# Fitting an antibody to a bacterial ester cyclase

The antibody fragment studied here covers a patch of a bacterial ester cyclase where short stretches of helix meet loops rich in glycine and proline. Polar and charged side chains share this surface with nonpolar ones. All the structures and binding outcomes below come from computation, and none from experiment.

Target sequence: MSLVEQNKAILNRYMTAVNNHTVMDVLDLFADNFTDSSAPPGMPSGKEGFLAAHQVLETAFPDVRFTIDKVIAEGDKIGVVATGSGTNAGPFFGIPATGKTVTWWGVRLLRIENGKIAEAWGVFDQMGILQQMGVIPP

Starting antibody: VH: QVQLTESGPGLVAPSQSLSITCTVSGFSLKYYNIHWVRQPPGKGLEWLVVIWLLGEKSYNSALKSRLSISKDNSKSQVFLKMNSLQTDDTAMYYCARNFYMDYWGQGTTLTVSS VL: DIELTQSPATLSVTPGDSVSLSCRASQSVSKLLHWYQQKSHESPRLLIKYADELQSGIPSRFSGSGSGTDFTLSINSVETEDFGMYFCQQLHLSTATFGGGTKLEIK

Modelled complex:
Amino acid sequence: MSLVEQNKAILNRYMTAVNNHTVMDVLDLFADNFTDSSAPPGMPSGKEGFLAAHQVLETAFPDVRFTIDKVIAEGDKIGVVATGSGTNAGPFFGIPATGKTVTWWGVRLLRIENGKIAEAWGVFDQMGILQQMGVIPP
Amino acid sequence: QVQLTESGPGLVAPSQSLSITCTVSGFSLKYYNIHWVRQPPGKGLEWLVVIWLLGEKSYNSALKSRLSISKDNSKSQVFLKMNSLQTDDTAMYYCARNFYMDYWGQGTTLTVSS
Amino acid sequence: DIELTQSPATLSVTPGDSVSLSCRASQSVSKLLHWYQQKSHESPRLLIKYADELQSGIPSRFSGSGSGTDFTLSINSVETEDFGMYFCQQLHLSTATFGGGTKLEIK
Repeated sequence: MSLVEQNKAILNRYMTAVNNHTVMDVLDLFADNFTDSSAPPGMPSGKEGFLAAHQVLETAFPDVRFTIDKVIAEGDKIGVVATGSGTNAGPFFGIPATGKTVTWWGVRLLRIENGKIAEAWGVFDQMGILQQMGVIPP
Repeated sequence: QVQLTESGPGLVAPSQSLSITCTVSGFSLKYYNIHWVRQPPGKGLEWLVVIWLLGEKSYNSALKSRLSISKDNSKSQVFLKMNSLQTDDTAMYYCARNFYMDYWGQGTTLTVSS
Repeated sequence: DIELTQSPATLSVTPGDSVSLSCRASQSVSKLLHWYQQKSHESPRLLIKYADELQSGIPSRFSGSGSGTDFTLSINSVETEDFGMYFCQQLHLSTATFGGGTKLEIK
């Protein structure tokens, strides 16, 4: 199995856990020195902060699901474009639940090292979420 | 191994306050929401309150004026307080984790009696 | 508040029967409805999450269905260990409620 195929398998295990809301069961996929290179200034950039982001989304959208739209893999890197969707049934960054169904898109770039996710970059359309929640204008 | 353990006073006189603690292990309170749920003897489950992972709180509207909740992430503890206790507050008190409450404590009994 | 009405209040069955328990919400909760079993002197146990997703470790004779306001828990071929209380629970708009429960008892 090529390095690209092995790395796509790691991505598939990760995304399956994300969609099953069992990301805590696949912590072995992450390097001990994992870093989220897209973490906002002042926010934790390690594995702990990255996992907290999943819990924040699952809190705000308990039924959250992602559809993988595109995957690009080259060398030790995998890029993913995905669409997320869910019902806003819990708070989102201090904003009370609205009950609205929202959809958003995002990108994630992962660097795989020694069979583990060692680094992540990413962004998602947070403005679109807030607009659909009715917190800010379209 | 995920565990939640409730601890409280057991017996309290009417008009006093309840203070109970949920101590968790096997996971961090930074990543999980914690609910309090009570069950009077021989009756159903009544949801009381949730503290969300970022510290926001949502309350049972009928009980909101008597409830407060807080947590200390570093101690792995969630604290419930209920004021103005009456005999019908006698119940088993549970803490539970997450939206679909996948893990529950064993509960602590509160009896409100003079 | 969103009210959940469970029916019937009590259901008496012979082992081997197949049964359905109903939970109705006063307004739509999408699929954000969960089912619990509670046996005597035990904490509740999660059976079904998000209306129809079987929790890990729960026997496949349990299943759930529904969306919006009408939800069903089904038990195919009831076994003697299945008797006890069954509760539905929703968490929509940041607050949760439980249904009043259905007692499943052996005839």

Antibody residues are marked VH or VL and numbered sequentially along each chain; unmarked residues belong to the target. Each trial is compared with the reference, the best design so far, which is initially the starting antibody.

## 1. What do VH L53Y and VL H92N do?

VH L53 rests on the target helix at Q55, V56 and T59, while VL H92 grazes T87, A89 and G99. The pair is predicted to be tolerated, with no real gain, so the reference stays. The tyrosine adds hydrogen bonds to the Q55 and V56 backbone, and the asparagine remains peripheral. VH L54 loses contact with V56, which may offset the additions.

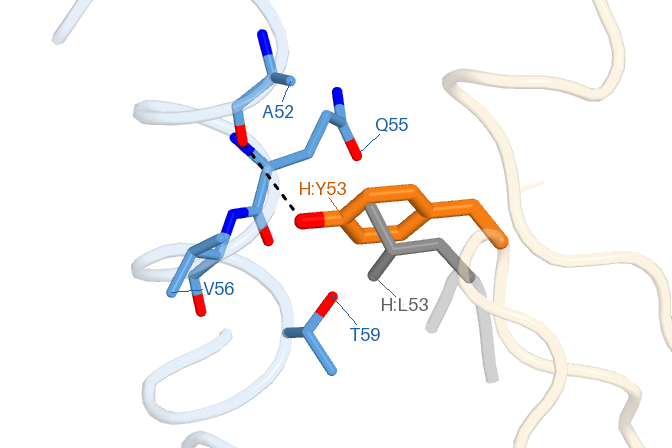
VH L53Y beside Q55, V56 and T59, with the old side chain gray, the new one orange and target residues blue. Only one of the repeated predictions is pictured each time, with dashes for its possible hydrogen bonds; the text follows the consensus of the predictions, so the two can differ.

## 2. How do VL L32A and VL S94N fare?

VL L32 lies against D63 and T87, and the backbone of VL S94 hydrogen-bonds to that of A89. These substitutions are predicted to be severely damaging and are dropped. No reliable binding arrangement emerges. Alanine may leave a gap where leucine sat, but the asparagine could also be responsible.

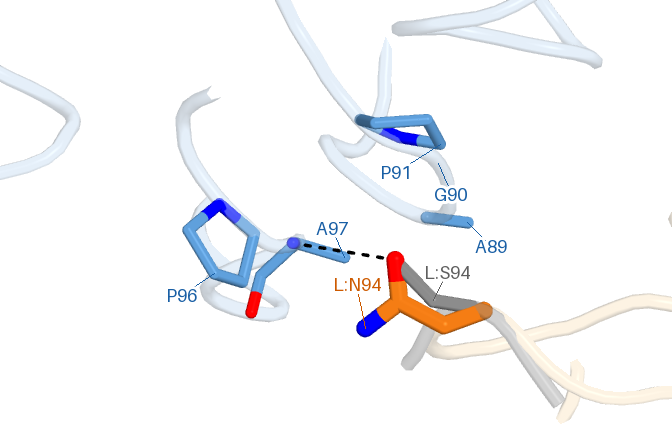
VL S94N near A89, G90 and P91.

## 3. What follows from VH W52Y and VL E53Q?

VH W52 covers T59 and P91, and VL E53 forms a salt bridge with R65. The pair is predicted to stabilize the complex and becomes the reference. Tyrosine keeps the tryptophan's partners, while glutamine gives up the salt bridge and brushes N20 and H21. These contacts do not explain the gain.

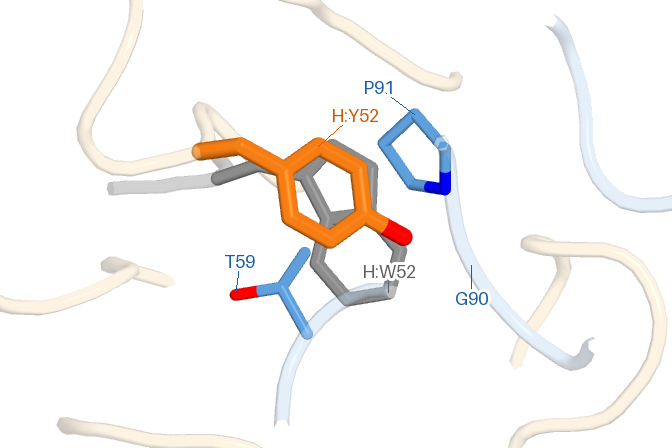
VH W52Y with T59, G90 and P91.

## 4. How does the complex take VH Y32R and VL S94L?

VH Y32 leans on Q55, and VL S94 holds its backbone link to A89. The prediction is strong destabilization, so neither substitution is kept. The antibody cannot be placed with confidence, leaving it unclear whether the new charge or the bulkier leucine is at fault.

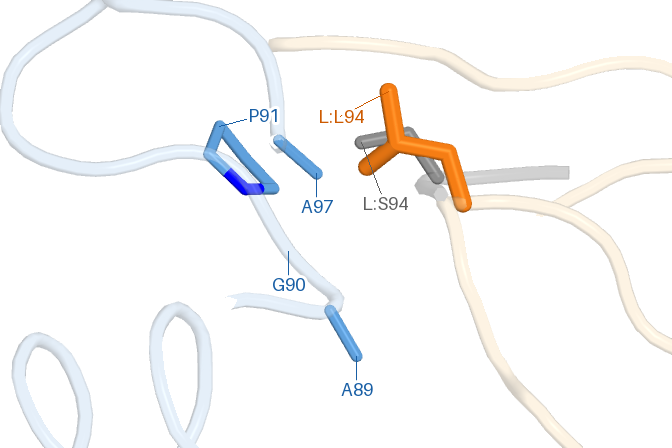
VL S94L near A89, P91 and A97.

## 5. What happens with VH E56K?

VH E56, in CDR-H2, touches P91 and G94 and hydrogen-bonds to the G94 backbone. This substitution alone is predicted to be highly damaging, and the reference stands. There is no trustworthy structure to inspect. Lysine reverses the charge and cannot accept a hydrogen bond as glutamate does, which plausibly spoils the fit to this loop.

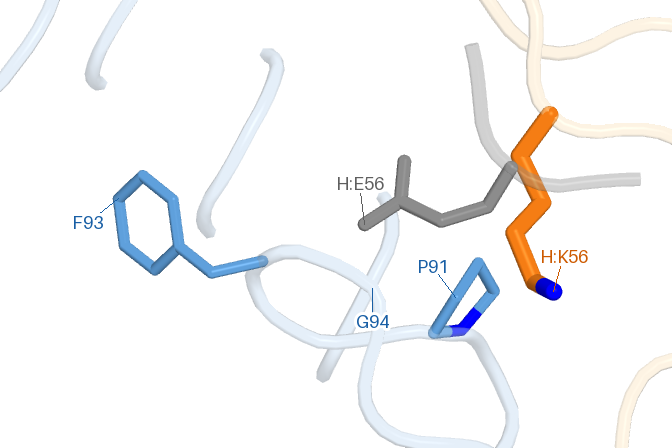
VH E56K beside P91, F93 and G94.

## 6. Where do VH Y32T and VL Q53E lead?

VH Y32 contacts Q55, while VL Q53 skims N20 and H21. The pair is predicted to be neutral and is not adopted. Threonine has no lasting contact with the target, and the restored glutamate only grazes N20 and R65. Neither the ring nor the amide appears essential.

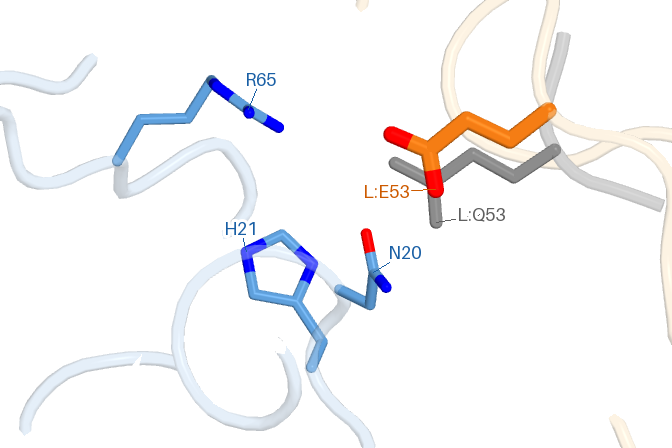
VL Q53E with N20, H21 and R65.

## 7. What comes of VL L93S and VL S94T?

In CDR-L3, VL L93 sits against T98 and G99, next to the VL S94 backbone bond with A89. Both substitutions together are predicted to be tolerated, leaving the reference unchanged. The new residues touch A89 lightly, and threonine also brushes A97. Elsewhere, VL K49 gains a salt bridge with D25 and VH N33 loses its hydrogen bond to T59, so gains and losses may balance.

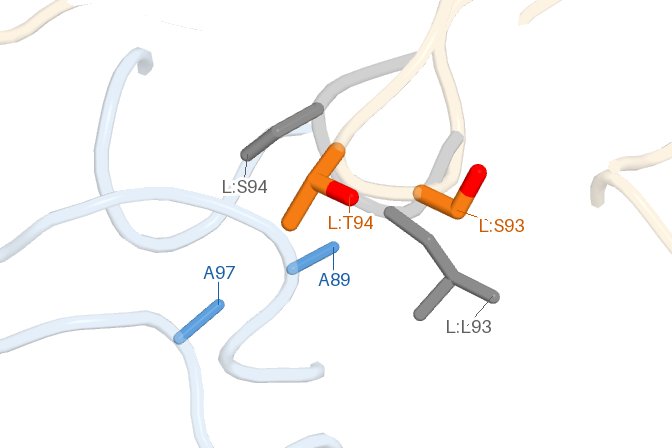
VL L93S and VL S94T near A89 and A97, with the old binder laid onto the new pose.

## 8. What is the effect of VL K49E?

VL K49 is a framework residue in slight contact with H21. The substitution is predicted to destabilize the complex and is discarded. Glutamate finds no consistent partner. Since lysine can reach D25, as in trial 7, a negative charge here may be repelled by that aspartate.

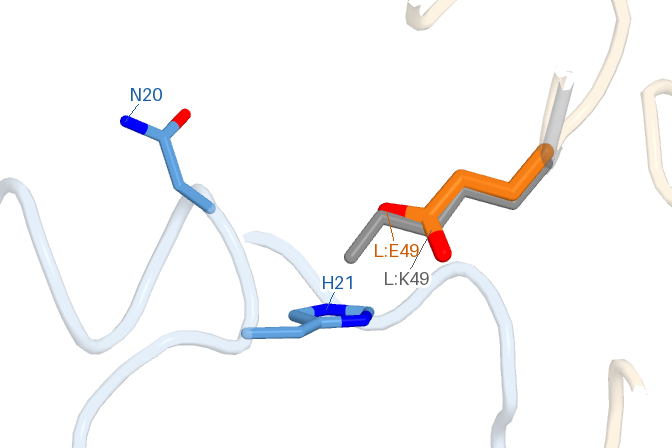
VL K49E near N20 and H21.

## 9. What do VH L53V and VH L54K bring?

VH L53 meets Q55 and V56, and VH L54 also meets V56. The pair is predicted to destabilize the complex severely and is set aside. No credible pose results. One possibility is that lysine brings a charge to a nonpolar contact, though the substitutions are not separated here.

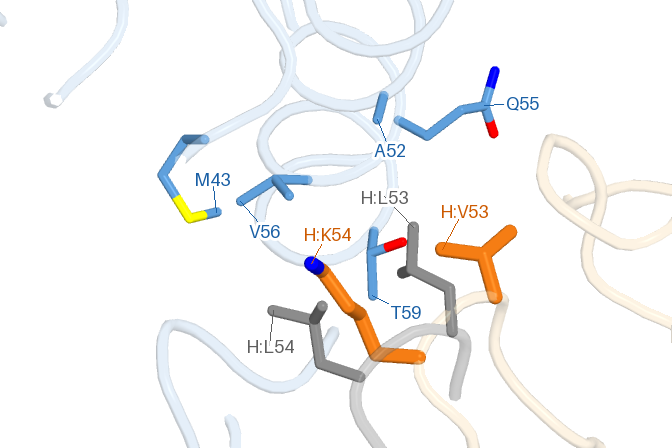
VH L53V and VH L54K with Q55, V56 and T59.

## 10. How do VH Y100R and VL S94R play out?

VH Y100 just reaches H21 and E58, while VL S94 bonds to the A89 backbone. Predicted binding is essentially unchanged, as is the reference. VH R100 remains a marginal contact, whereas VL R94 lies along P96 and hydrogen-bonds to the A97 backbone. Position 94 evidently has room for a long side chain, so size alone is unlikely to explain trials 2 and 4.

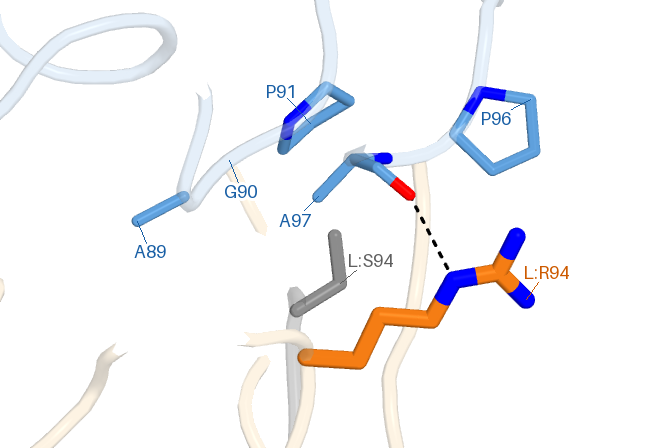
VL S94R with A89, P96 and A97.

## 11. What does VL L32I change?

In the reference, VL L32 rests against P62 and D63. Its isomer is predicted to be advantageous and is carried forward. Isoleucine keeps both partners, while VH Y100 settles against H21 and bonds to its backbone, VH Y32 reaches M24, and VH N33 loses its bond to T59. Branching closer to the backbone may subtly reseat the antibody.

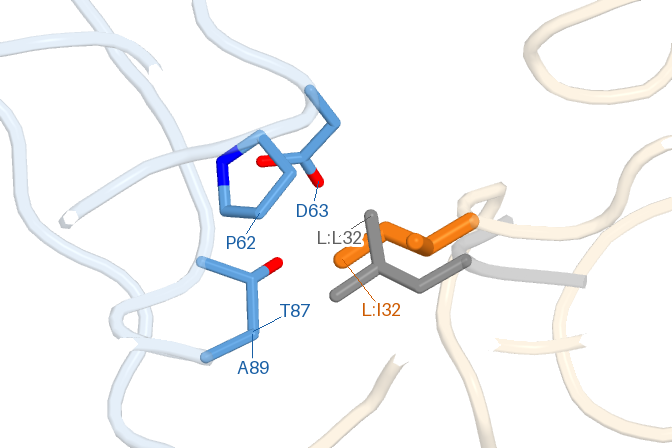
VL L32I with P62, D63 and T87.

## 12. How are VH F99W and VL K49R received?

VH F99 lies over E58 and T59, and VL K49 now hydrogen-bonds to the N20 backbone. The pair is predicted to be damaging, so the reference holds. Both new residues keep those contacts, but VL Y50 trades a hydrogen bond with E58 for one with H21. The larger side chains may disturb their neighbors, though the contacts give no clear cause.

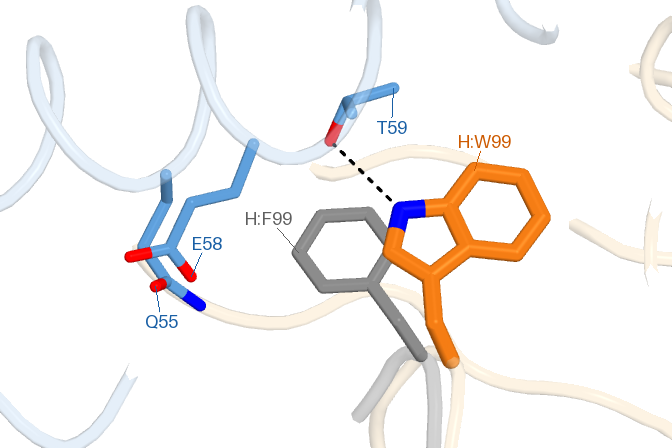
VH F99W with Q55, E58 and T59.

## 13. What results from VH L53V and VL Y50L?

VH L53 touches Q55 and V56. VL Y50 covers H21, P62 and D63, with hydrogen bonds to E58 and the P62 backbone. The pair is predicted to be advantageous and becomes the reference.

Leucine covers the same residues without those bonds, and valine only skims V56 and T59. VL I32 gains T87 and VL L93 gains T98, so a better overall fit may outweigh the lost bonds. Valine's acceptance here also casts suspicion on VH L54K in trial 9.

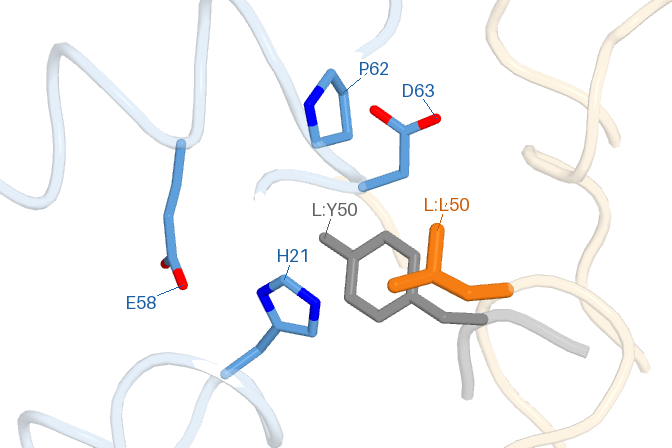
VL Y50L with H21, E58, P62 and D63.

## 14. What happens with VH V53Y and VH Y100R?

VH V53 lightly touches V56 and T59, while VH Y100 rests on H21 and bonds to its backbone. Together the substitutions are predicted to stabilize the complex, and both are kept.

Tyrosine lies against V56 and T59 and hydrogen-bonds to the F93 backbone, while arginine forms a salt bridge with E58. VH Y31 also gains M43, and VH N98 bonds to Q55. Both new residues appeared in neutral pairs in trials 1 and 10, so any benefit probably depends on their surroundings.

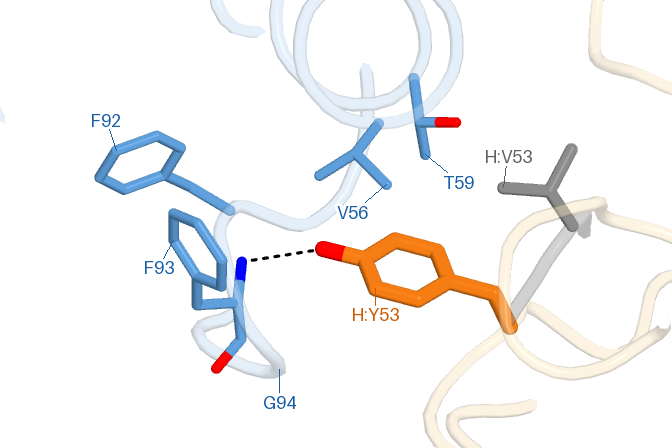
VH V53Y with V56, T59 and F93.

## 15. What is the effect of VH R100P?

VH R100, in CDR-H3, is paired with E58. Proline is predicted to be tolerated without improving on the reference, so arginine stays. Proline makes no persistent target contact and VH F99 loses E58, while VH Y31 and VL K49 gain hydrogen bonds to Q55 and H21, respectively. The salt bridge therefore seems dispensable.

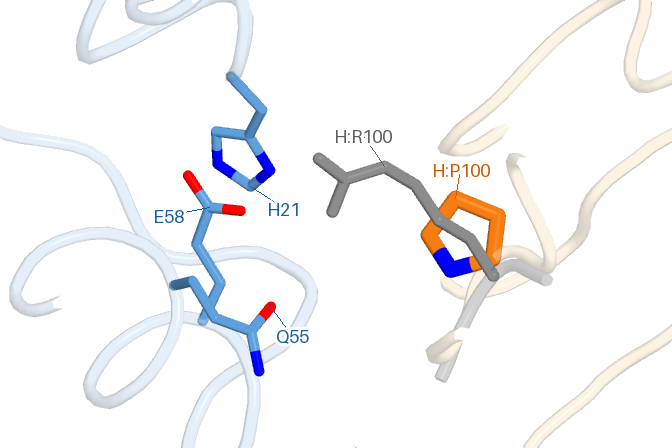
VH R100P near H21, Q55 and E58.

## What the predictions favor

The best design comes from trial 14 and is predicted to bind far better than the start, with a confidently modelled interface. It carries VH W52Y, L53Y and Y100R, plus VL L32I, Y50L and E53Q.

Final antibody: VH: QVQLTESGPGLVAPSQSLSITCTVSGFSLKYYNIHWVRQPPGKGLEWLVVIYYLGEKSYNSALKSRLSISKDNSKSQVFLKMNSLQTDDTAMYYCARNFRMDYWGQGTTLTVSS VL: DIELTQSPATLSVTPGDSVSLSCRASQSVSKILHWYQQKSHESPRLLIKLADQLQSGIPSRFSGSGSGTDFTLSINSVETEDFGMYFCQQLHLSTATFGGGTKLEIK

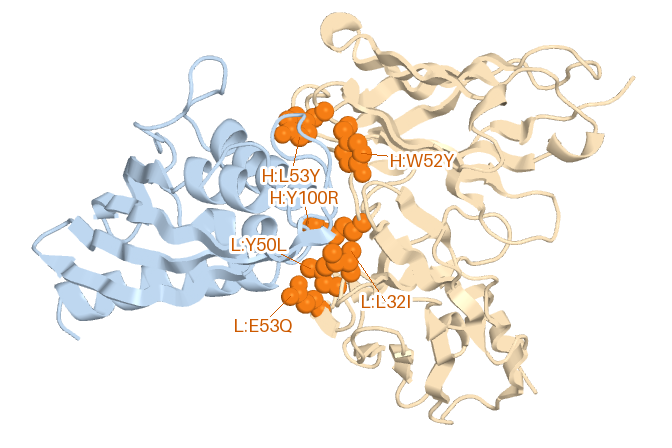
The final complex, with the target pale blue, the binder pale orange and side chains that differ from the start as orange spheres.

The predictions favor aromatic residues along the helix bearing Q55 to T59: tyrosines at VH 31, 52 and 53, and phenylalanine at VH 99. VH N33 and VH N98 add hydrogen bonds to T59 and Q55. Over P62 and D63, branched nonpolar side chains are favored, with isoleucine at VL 32 the only gain traced to a single substitution and leucine at VL 50 part of a favorable pair.

Beside the F93 and G94 loop, the models support keeping leucine at VH 54 and glutamate at VH 56. Lysine suits VL 49, near N20 and H21. VH 100 and VL 93 and 94 allow more variety.

The clearest things to avoid are the charge reversals VH E56K and VL K49E. VH L54K, VL L32A, VH Y32R, VL S94N, VL S94L, VH F99W and VL K49R are suspect, but were tried only in pairs. Overall, this surface appears to reward a close fit more than any extra salt bridge or hydrogen bond.